# Designing a nanobody against a Flavobacterium thioredoxin-like protein

Target, a thioredoxin-like protein from Flavobacterium: MKNMTLVLLFVATMPGYSQTWKTNLKDAFKEASVSGKEVLLFFSVSETCETCDQLEEKVFKSPAFRDFASENYILVKQDFNSGKSDNMEENLLIVEKYNKDGFFPLVVVINKNTKVLGQIGVYKNESPSEYVAKLQSFSKT

Starting nanobody, numbered sequentially along its chain: QVQLQESGGGLVQAGGSLRLSCAASGNSDSLRTSGWYRQAPGKEREFVAAILGGGITQYADSVKGRFTISRDNAKNTVYLQMNSLKPEDTAVYYCASLGTGYWGQGTQVTVSS

Here is the predicted structure of the unmutated complex.
């Protein structure tokens, strides 16, 4: 009677793998144009910017954000802690276009035609659902 | 229109120091995201250092620990302090305003052995 072992709870590979954070914005726009999704661009200085790390840990890793983002965004992270010199000119131009005042964290939502739909600055410890609600408000166009 | 004027270049012996300045003319935030690039004879221009609008700095690996970029917003001026100079630092150094796409005309830095 205890042989109800069968469990075939193999979780199918889920679209949650679309939670991959890209580092190349051009690739993200190419994918956005094919999928119809928007681009979420996250500016961070990991391990130096505590609120950047908190936003990532408390919101971006949450189920509420992952579920919402998988349907709506191609995710891009620009992390200036790495100091990578190979792409520095391109990365600095991205800052001048989307984060010219140099705020960290900054989250920018951009449509497939490169128009900014909205942005969220300072992380104020919003819950995941509160943060997602802010992001949803940008798509009312 | 924005004009960028570099100064502070010159001849220095290896191990020495120089301080480059880049003054922007006009009433703009043209140096908000700005940096220094260099070009040695026969080589491609390469990145040296940048300062972002929030004051975050970035450096090429070849200059980390020896060069320091800074900005004085009141003077609309960006500086490059170059310490422990090596012959391989010999180049023309260019200031760039990345937000506007303007470049200075360059200042020569020559490091003799």
């Amino acid at each position: 009677m205890k042989n109800m072992t069968l469990v075939l709870l193999f979780v199918a590979t889920m679209p949650g793998y679309s939670q991959t954070w890209k580092t190349n914005l051009k690739d993200a726009f190419k994918e956005a144009s094919v999928s119809g999704k928007e681009v979420l661009l996250f500016f961070s200085v990991s391990e130096t910017c505590e609120t950047c790390d908190q936003l990532e840990e408390k919101v971006f890793k949450s189920p509420a954000f992952r579920d919402f983002a998988s349907e709506n965004y191609i995710l891009v992270k620009q992390d200036f802690n790495s100091g990578k010199s190979d792409n520095m000119e391109e990365n600095l131009l991205i800052v001048e276009k989307y984060n010219k005042d140099g705020f960290f964290p900054l989250v920018v939502v951009i449509n497939k035609n490169t128009k900014v739909l909205g942005q969220i600055g300072v992380y104020k410890n919003e819950s995941p659902s509160e943060y997602v609600a802010k992001l949803q408000s940008f798509s009312k166009t | 229109q924005v004009q960028l004027q570099e100064s502070g270049g010159g001849l220095v012996q290896a191990g020495g120091s120089l301080r480059l300045s880049c003054a922007a003319s006009g009433n703009s935030d043209s140096l908000r995201t700005s940096g220094w690039y260099r070009q040695a004879p026969g080589k491609e221009r390469e990145f040296v250092a940048a300062i972002l609008g929030g004051g975050i700095t970035q450096y090429a690996d070849s200059v980390k620990g020896r060069f320091t970029i800074s900005r004085d917003n009141a003077k609309n001026t960006v500086y490059l302090q170059m310490n422990s100079l090596k012959p391989e630092d010999t180049a023309v150094y260019y200031c760039a305003s990345l937000g506007t796409g303007y470049w200075g005309q360059g200042t020569q830095v020559t490091v003799s052995s």

All structures and binding effects here are computational predictions; none comes from an experimental measurement.

## 1. Binder position 58

Q: The binder's Gln58, in CDR2, lies against target Phe80 and Met88 and hydrogen-bonds to the Phe80 backbone. Would phenylalanine in its place give a better binder?

A: No, a far worse one is predicted, with no reliable pose. Phenylalanine cannot supply the hydrogen bond, which may matter in this particular setting.

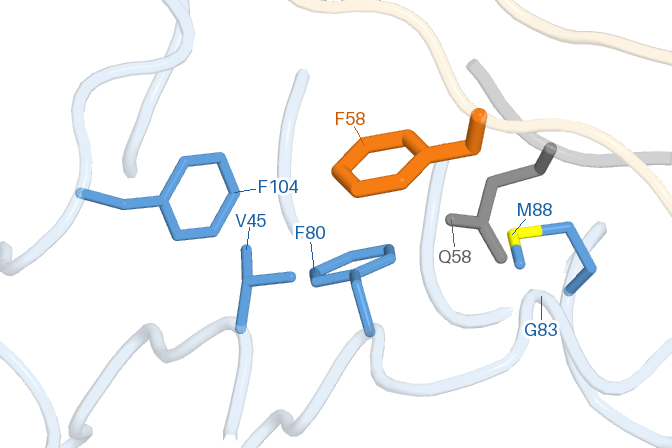
Phenylalanine (orange) in place of Gln58 (gray), with target Val45, Phe80, Met88 and Phe104 (blue). Throughout, dashed lines are the polar contacts of just the one model drawn; some don't hold up in repeat predictions, and the text doesn't count them.

## 2. Binder position 54

Q: Gly54, in CDR2, grazes target Asp101 and Gly102. Does alanine in its place hurt binding?

A: Yes, predicted binding suffers, and the placement becomes uncertain. Perhaps a methyl group offers little to the polar backbone of this target loop.

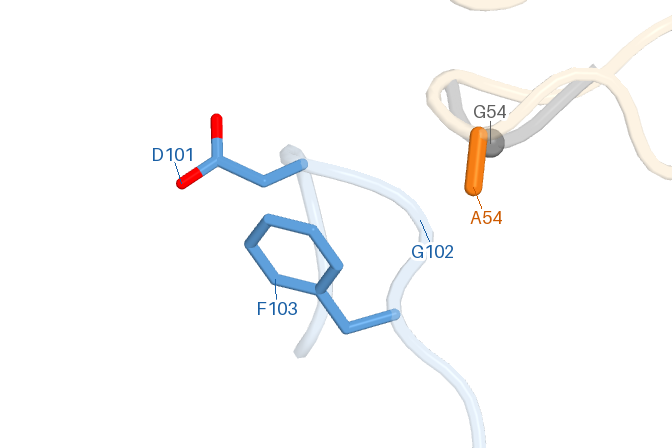
Alanine in place of Gly54, with target Asp101, Gly102 and Phe103.

## 3. Binder position 52

Q: Leu52, in CDR2, rests on target Phe80 and Phe104. Does arginine in place of Leu52 weaken the binder?

A: Yes, it is predicted to be much weaker, and no convincing complex emerges. Burying a charge in a hydrophobic patch is probably too costly.

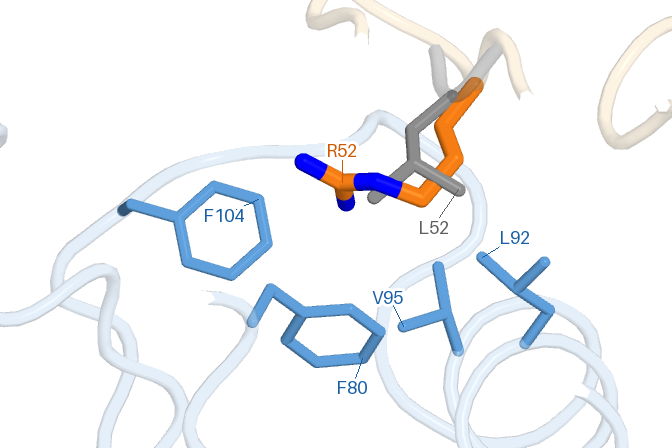
Arginine in place of Leu52, with target Phe80, Leu92, Val95 and Phe104.

## 4. Binder position 53

Q: Gly53, in CDR2, brushes target Lys100, Asp101 and Gly102. What does aspartate in its place do to binding?

A: It badly impairs predicted binding, leaving the pose unresolved. Although the target's lysine offers an opposite charge, there may be no room for a side chain.

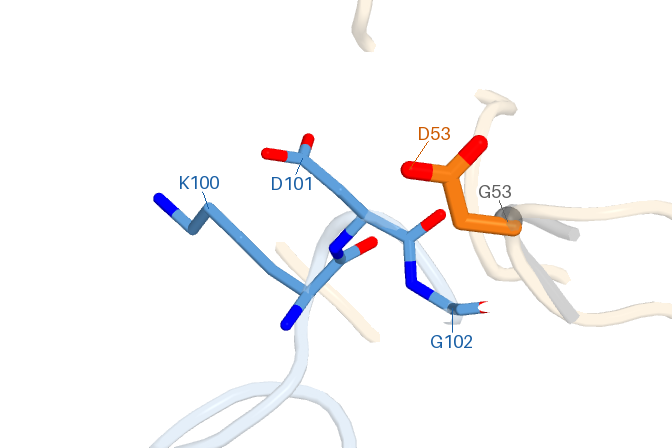
Aspartate in place of Gly53, laid onto the earlier design's pose, with target Lys100, Asp101 and Gly102.

## 5. Binder position 99

Q: Gly99, in CDR3, makes only glancing contact with target Glu96. Would ordering histidine in place of Gly99 yield a better binder?

A: No, the prediction is far worse and gives no dependable arrangement. The broad, rigid ring may fit poorly against the target helix.

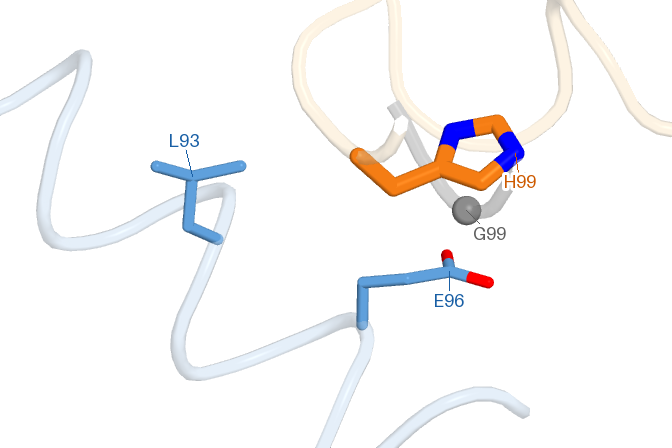
Histidine in place of Gly99, with target Leu93 and Glu96.

## 6. Binder position 53

Q: Consider lysine in place of Gly53, which skims the target loop from Lys100 to Gly102. Does it hurt binding?

A: Yes, binding is expected to suffer, and the docking is uncertain. Both charges now fare poorly, which suggests a problem of space or backbone shape.

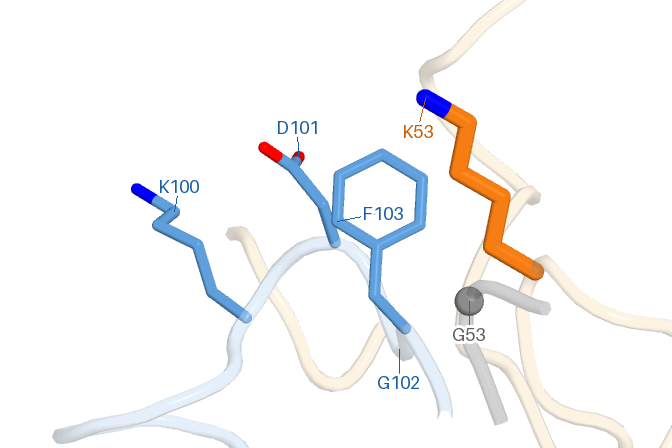
Lysine in place of Gly53, with target Lys100, Asp101, Gly102 and Phe103.

## 7. Binder position 53

Q: Does uncharged valine in place of Gly53, beside that same target loop, make a weaker binder?

A: Yes, far weaker in the prediction, again without a trustworthy pose. Charge alone cannot be the explanation; the binder's turn may need glycine's small size or unusual backbone freedom.

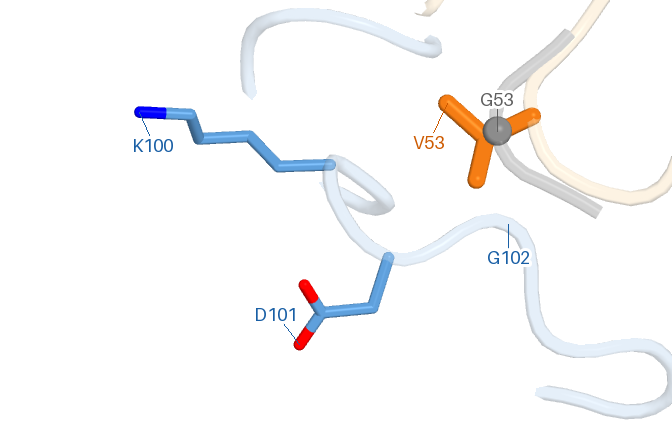
Valine in place of Gly53, with target Lys100, Asp101 and Gly102.

## 8. Binder position 33

Q: Thr33, in CDR1, sits against target Glu96 and hydrogen-bonds to it. How does valine in place of Thr33 affect binding?

A: It impairs computed binding, and the pose becomes doubtful. Valine has nearly threonine's shape but lacks its hydroxyl, so the lost hydrogen bond is the likely cause.

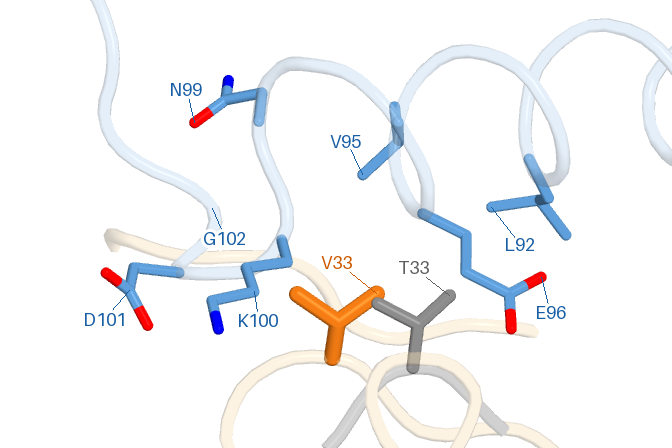
Valine in place of Thr33, with target Leu92, Val95, Glu96 and Lys100.

## 9. Binder position 33

Q: Would tyrosine in place of Thr33, the hydrogen-bond partner of target Glu96, give a better binder?

A: No, a much worse one is expected, with no clear docking position. Tyrosine has a hydroxyl, but carries it beyond a bulky ring, probably too far out to serve.

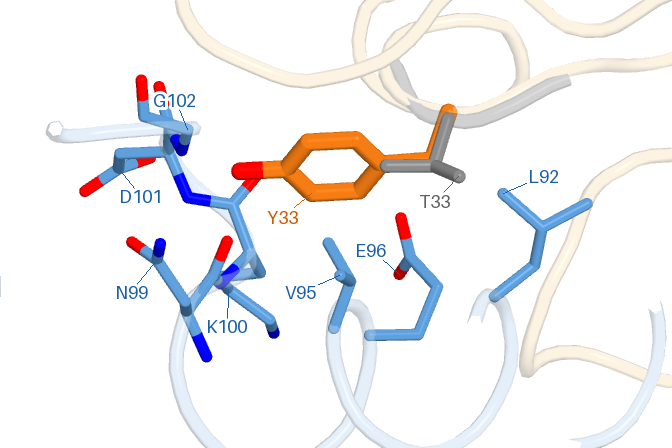
Tyrosine in place of Thr33, laid onto the earlier design's pose, with target Leu92, Val95, Glu96 and Lys100.

## 10. Binder position 54

Q: Take tyrosine in place of Gly54, which lightly touches target Asp101 and Gly102. Does binding suffer?

A: Yes, severely in the model, which cannot place the binder with confidence. A large ring probably crowds the target loop.

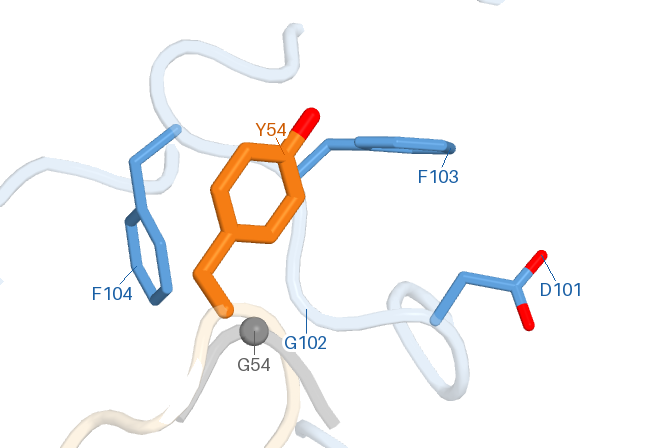
Tyrosine in place of Gly54, laid onto the earlier design's pose, with target Asp101, Gly102, Phe103 and Phe104.

## 11. Binder position 98

Q: Leu98, in CDR3, leans on Leu92 in the target helix. Does alanine in place of Leu98 weaken the binder?

A: No, it is predicted to be stronger, and this mutant becomes the best design so far. Alanine still reaches target Leu92. The binder's Arg32 gains a salt bridge with target Glu96, its Thr33 meets Leu92, and its Phe47 trades Leu92 for Ser85. The smaller side chain may let the binder settle more comfortably against the helix.

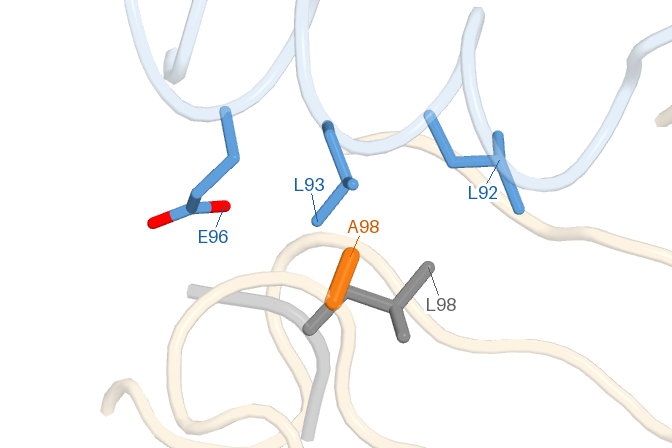
Alanine in place of Leu98, with target Leu92, Leu93 and Glu96.

## 12. Binder position 54

Q: With Ala98 carried forward, the binder's Gly54 forms a backbone-to-backbone hydrogen bond with target Asp101. What does serine in place of Gly54 do to binding?

A: It greatly improves predicted binding, so Ser54 joins Ala98 in the best design so far. Serine keeps that bond, adds one to the backbone of target Gly102, and nestles against Gly102 and Phe103. The binder's Leu52, Ile56 and Gln58 newly reach target Gly102, Phe80 and Asn81, respectively, while its Phe47 leaves Ser85.

A small hydrogen-bond donor seems to suit this loop, where alanine lacks the hydroxyl and tyrosine is bulky. Those two are tested without Ala98, however, so the comparison is imperfect.

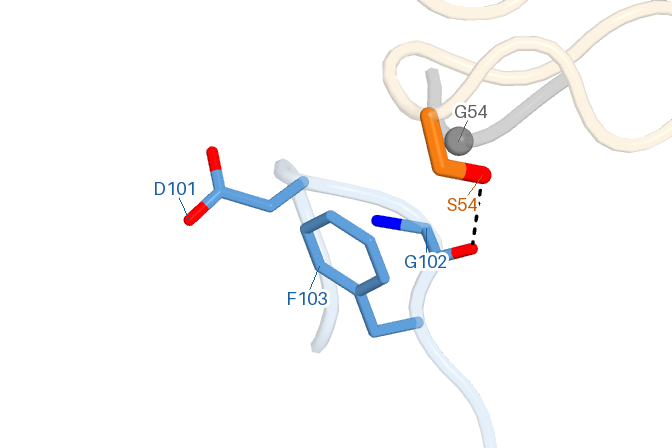
Serine in place of Gly54, with target Asp101, Gly102 and Phe103.

## 13. Binder position 101

Q: The binder's Gly101, in CDR3, has no consistent contact with the target. Would leucine in its place give a better binder?

A: No, the computed result is far worse than the best design so far, with no reliable complex. The contacts do not explain this; perhaps CDR3 needs glycine to hold its shape.

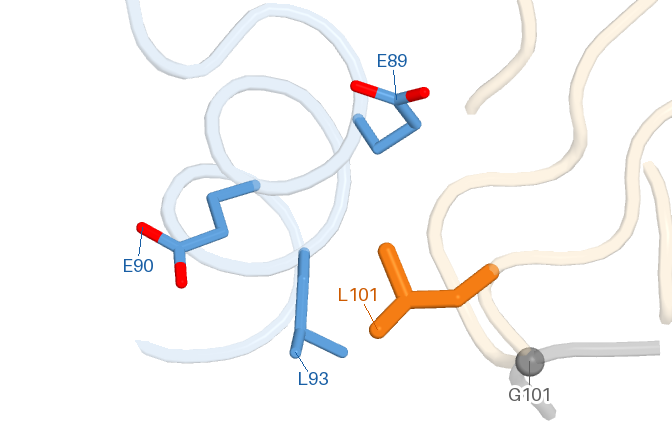
Leucine in place of binder Gly101, with target Glu89, Glu90 and Leu93.

## 14. Binder position 52

Q: Leu52 now touches target Phe80, Val95, Gly102 and Phe104. Does lysine in place of Leu52 hurt binding?

A: Yes, predicted binding suffers greatly, and the pose is in doubt. As with arginine, a long, charged side chain appears ill suited to these nonpolar surroundings.

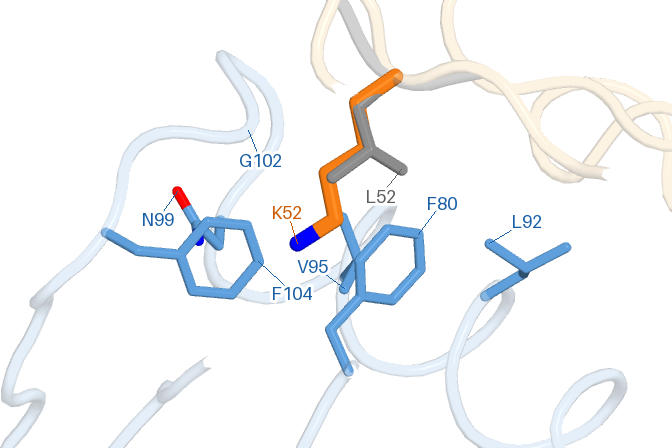
Lysine in place of Leu52, laid onto the earlier design's pose, with target Phe80, Val95, Gly102 and Phe104.

## 15. Binder position 58

Q: With Ala98 and Ser54 present, Gln58 lies along target Phe80, Asn81 and Ser82 and hydrogen-bonds to Ser82. Does phenylalanine in place of Gln58 make a weaker binder?

A: No, a stronger one is predicted, and Phe58 is kept in the best design so far. Its ring meets target Val45, Phe80 and Phe104. The binder's Leu52 and Ile56 lose touch with Phe80, and its Tyr59 gives up a backbone hydrogen bond to Ser82, but the hydrophobic packing apparently outweighs the losses.

The same substitution fares far worse in the first mutant. Since then, Gln58 has changed hydrogen-bond partners, and the shifted fit may make room for the ring. Whether this takes Ala98, Ser54 or both is unresolved.

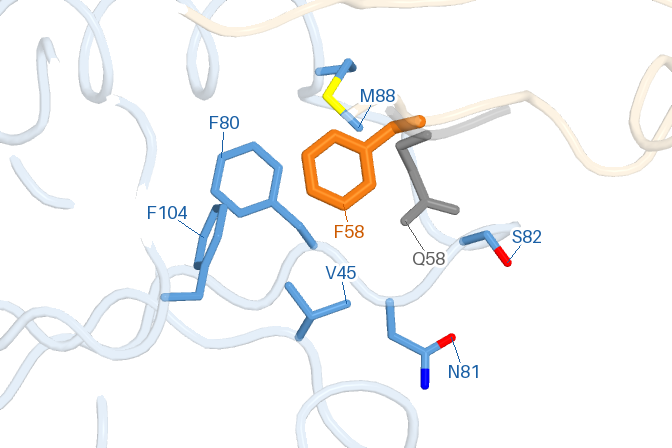
Phenylalanine in place of Gln58, with target Val45, Phe80, Ser82 and Phe104.

## 16. Binder position 99

Q: Gly99 still only grazes target Glu96. What does valine in place of Gly99 mean for binding?

A: There is essentially no predicted effect, so glycine stays. Valine does rest against Glu96, but a nonpolar group probably gains little from a charged neighbour. It may be tolerated because it is smaller than histidine, or because the surrounding design has changed.

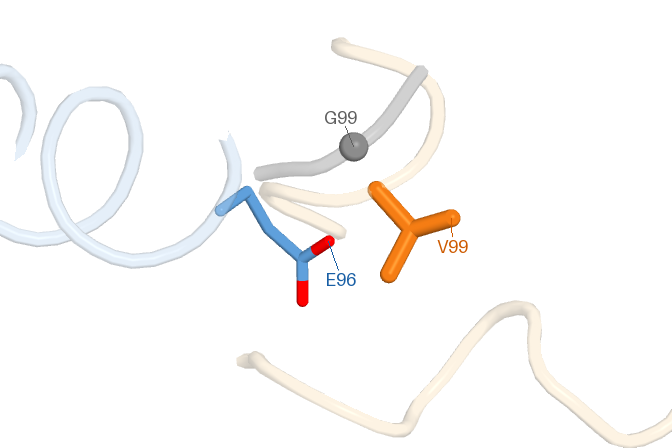
Valine in place of Gly99, with target Glu96.

## 17. Binder position 53

Q: Gly53 now brushes target Lys100 and Asp101. Would glutamate in place of Gly53 give a better binder?

A: No, a far worse one is predicted, with no settled pose. Acidic, basic and nonpolar replacements all fare poorly here, suggesting that the turn depends on glycine itself.

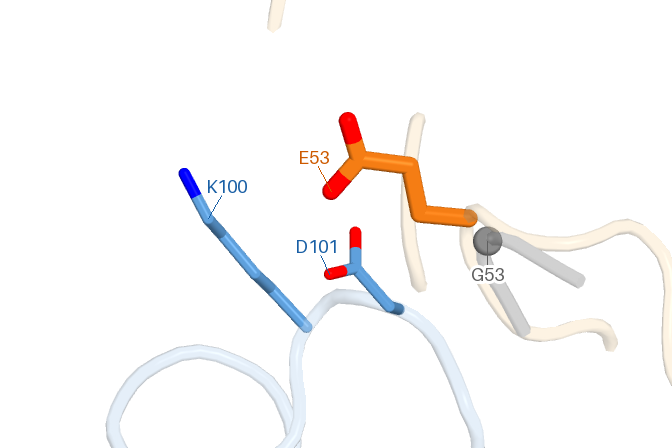
Glutamate in place of Gly53, with target Lys100 and Asp101.

## The best design and what the target favors

The best design overall carries serine in place of Gly54, phenylalanine in place of Gln58 and alanine in place of Leu98. It is predicted to bind far better than the starting nanobody, with a confidently modelled interface.

Final sequence: QVQLQESGGGLVQAGGSLRLSCAASGNSDSLRTSGWYRQAPGKEREFVAAILGSGITFYADSVKGRFTISRDNAKNTVYLQMNSLKPEDTAVYYCASAGTGYWGQGTQVTVSS

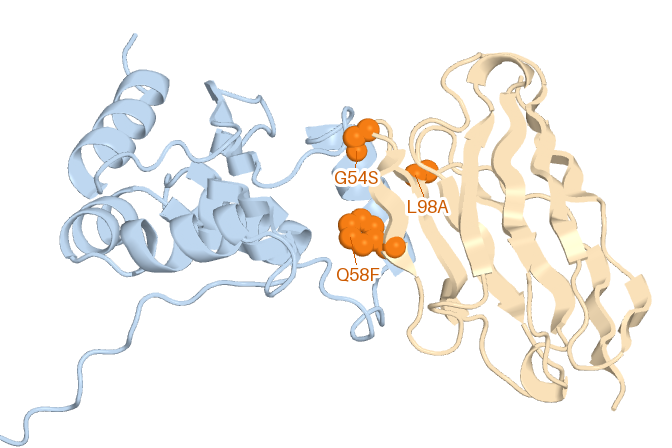
The whole final complex, with the target pale blue, the binder pale orange and the side chains that differ from the start as orange spheres.

At the target's hydrophobic patch of Val45, Phe80, Val95 and Phe104, the predictions favor nonpolar partners. The binder's Leu52, Ile56 and Phe58 cover it, though Phe58 helps only in the design that already has Ala98 and Ser54.

Along the target helix, they favor small side chains at Leu92 and polar partners for the glutamates. The binder's Ala50 and Ala98 meet Leu92, its Thr33 hydrogen-bonds to Glu96, and its Arg32 forms a salt bridge there. Untested framework residues complete the modelled interface: the binder's Arg45, Tyr37 and Trp103 meet target Glu89, its Phe47 meets Met88, and its Asp61 and Lys64 hydrogen-bond to Ser82.

At the target loop from Lys100 to Phe103, they favor a close approach, with glycine at binder position 53 and serine at 54 to bond with the target's backbone.

The predictions argue against positive charge at binder position 52, losing the short hydroxyl side chain at 33, large rings at 33, 54 or 99, and leucine at 101. A glycine with little target contact is not necessarily spare room, and a substitution's predicted value can reverse once the rest of the interface changes.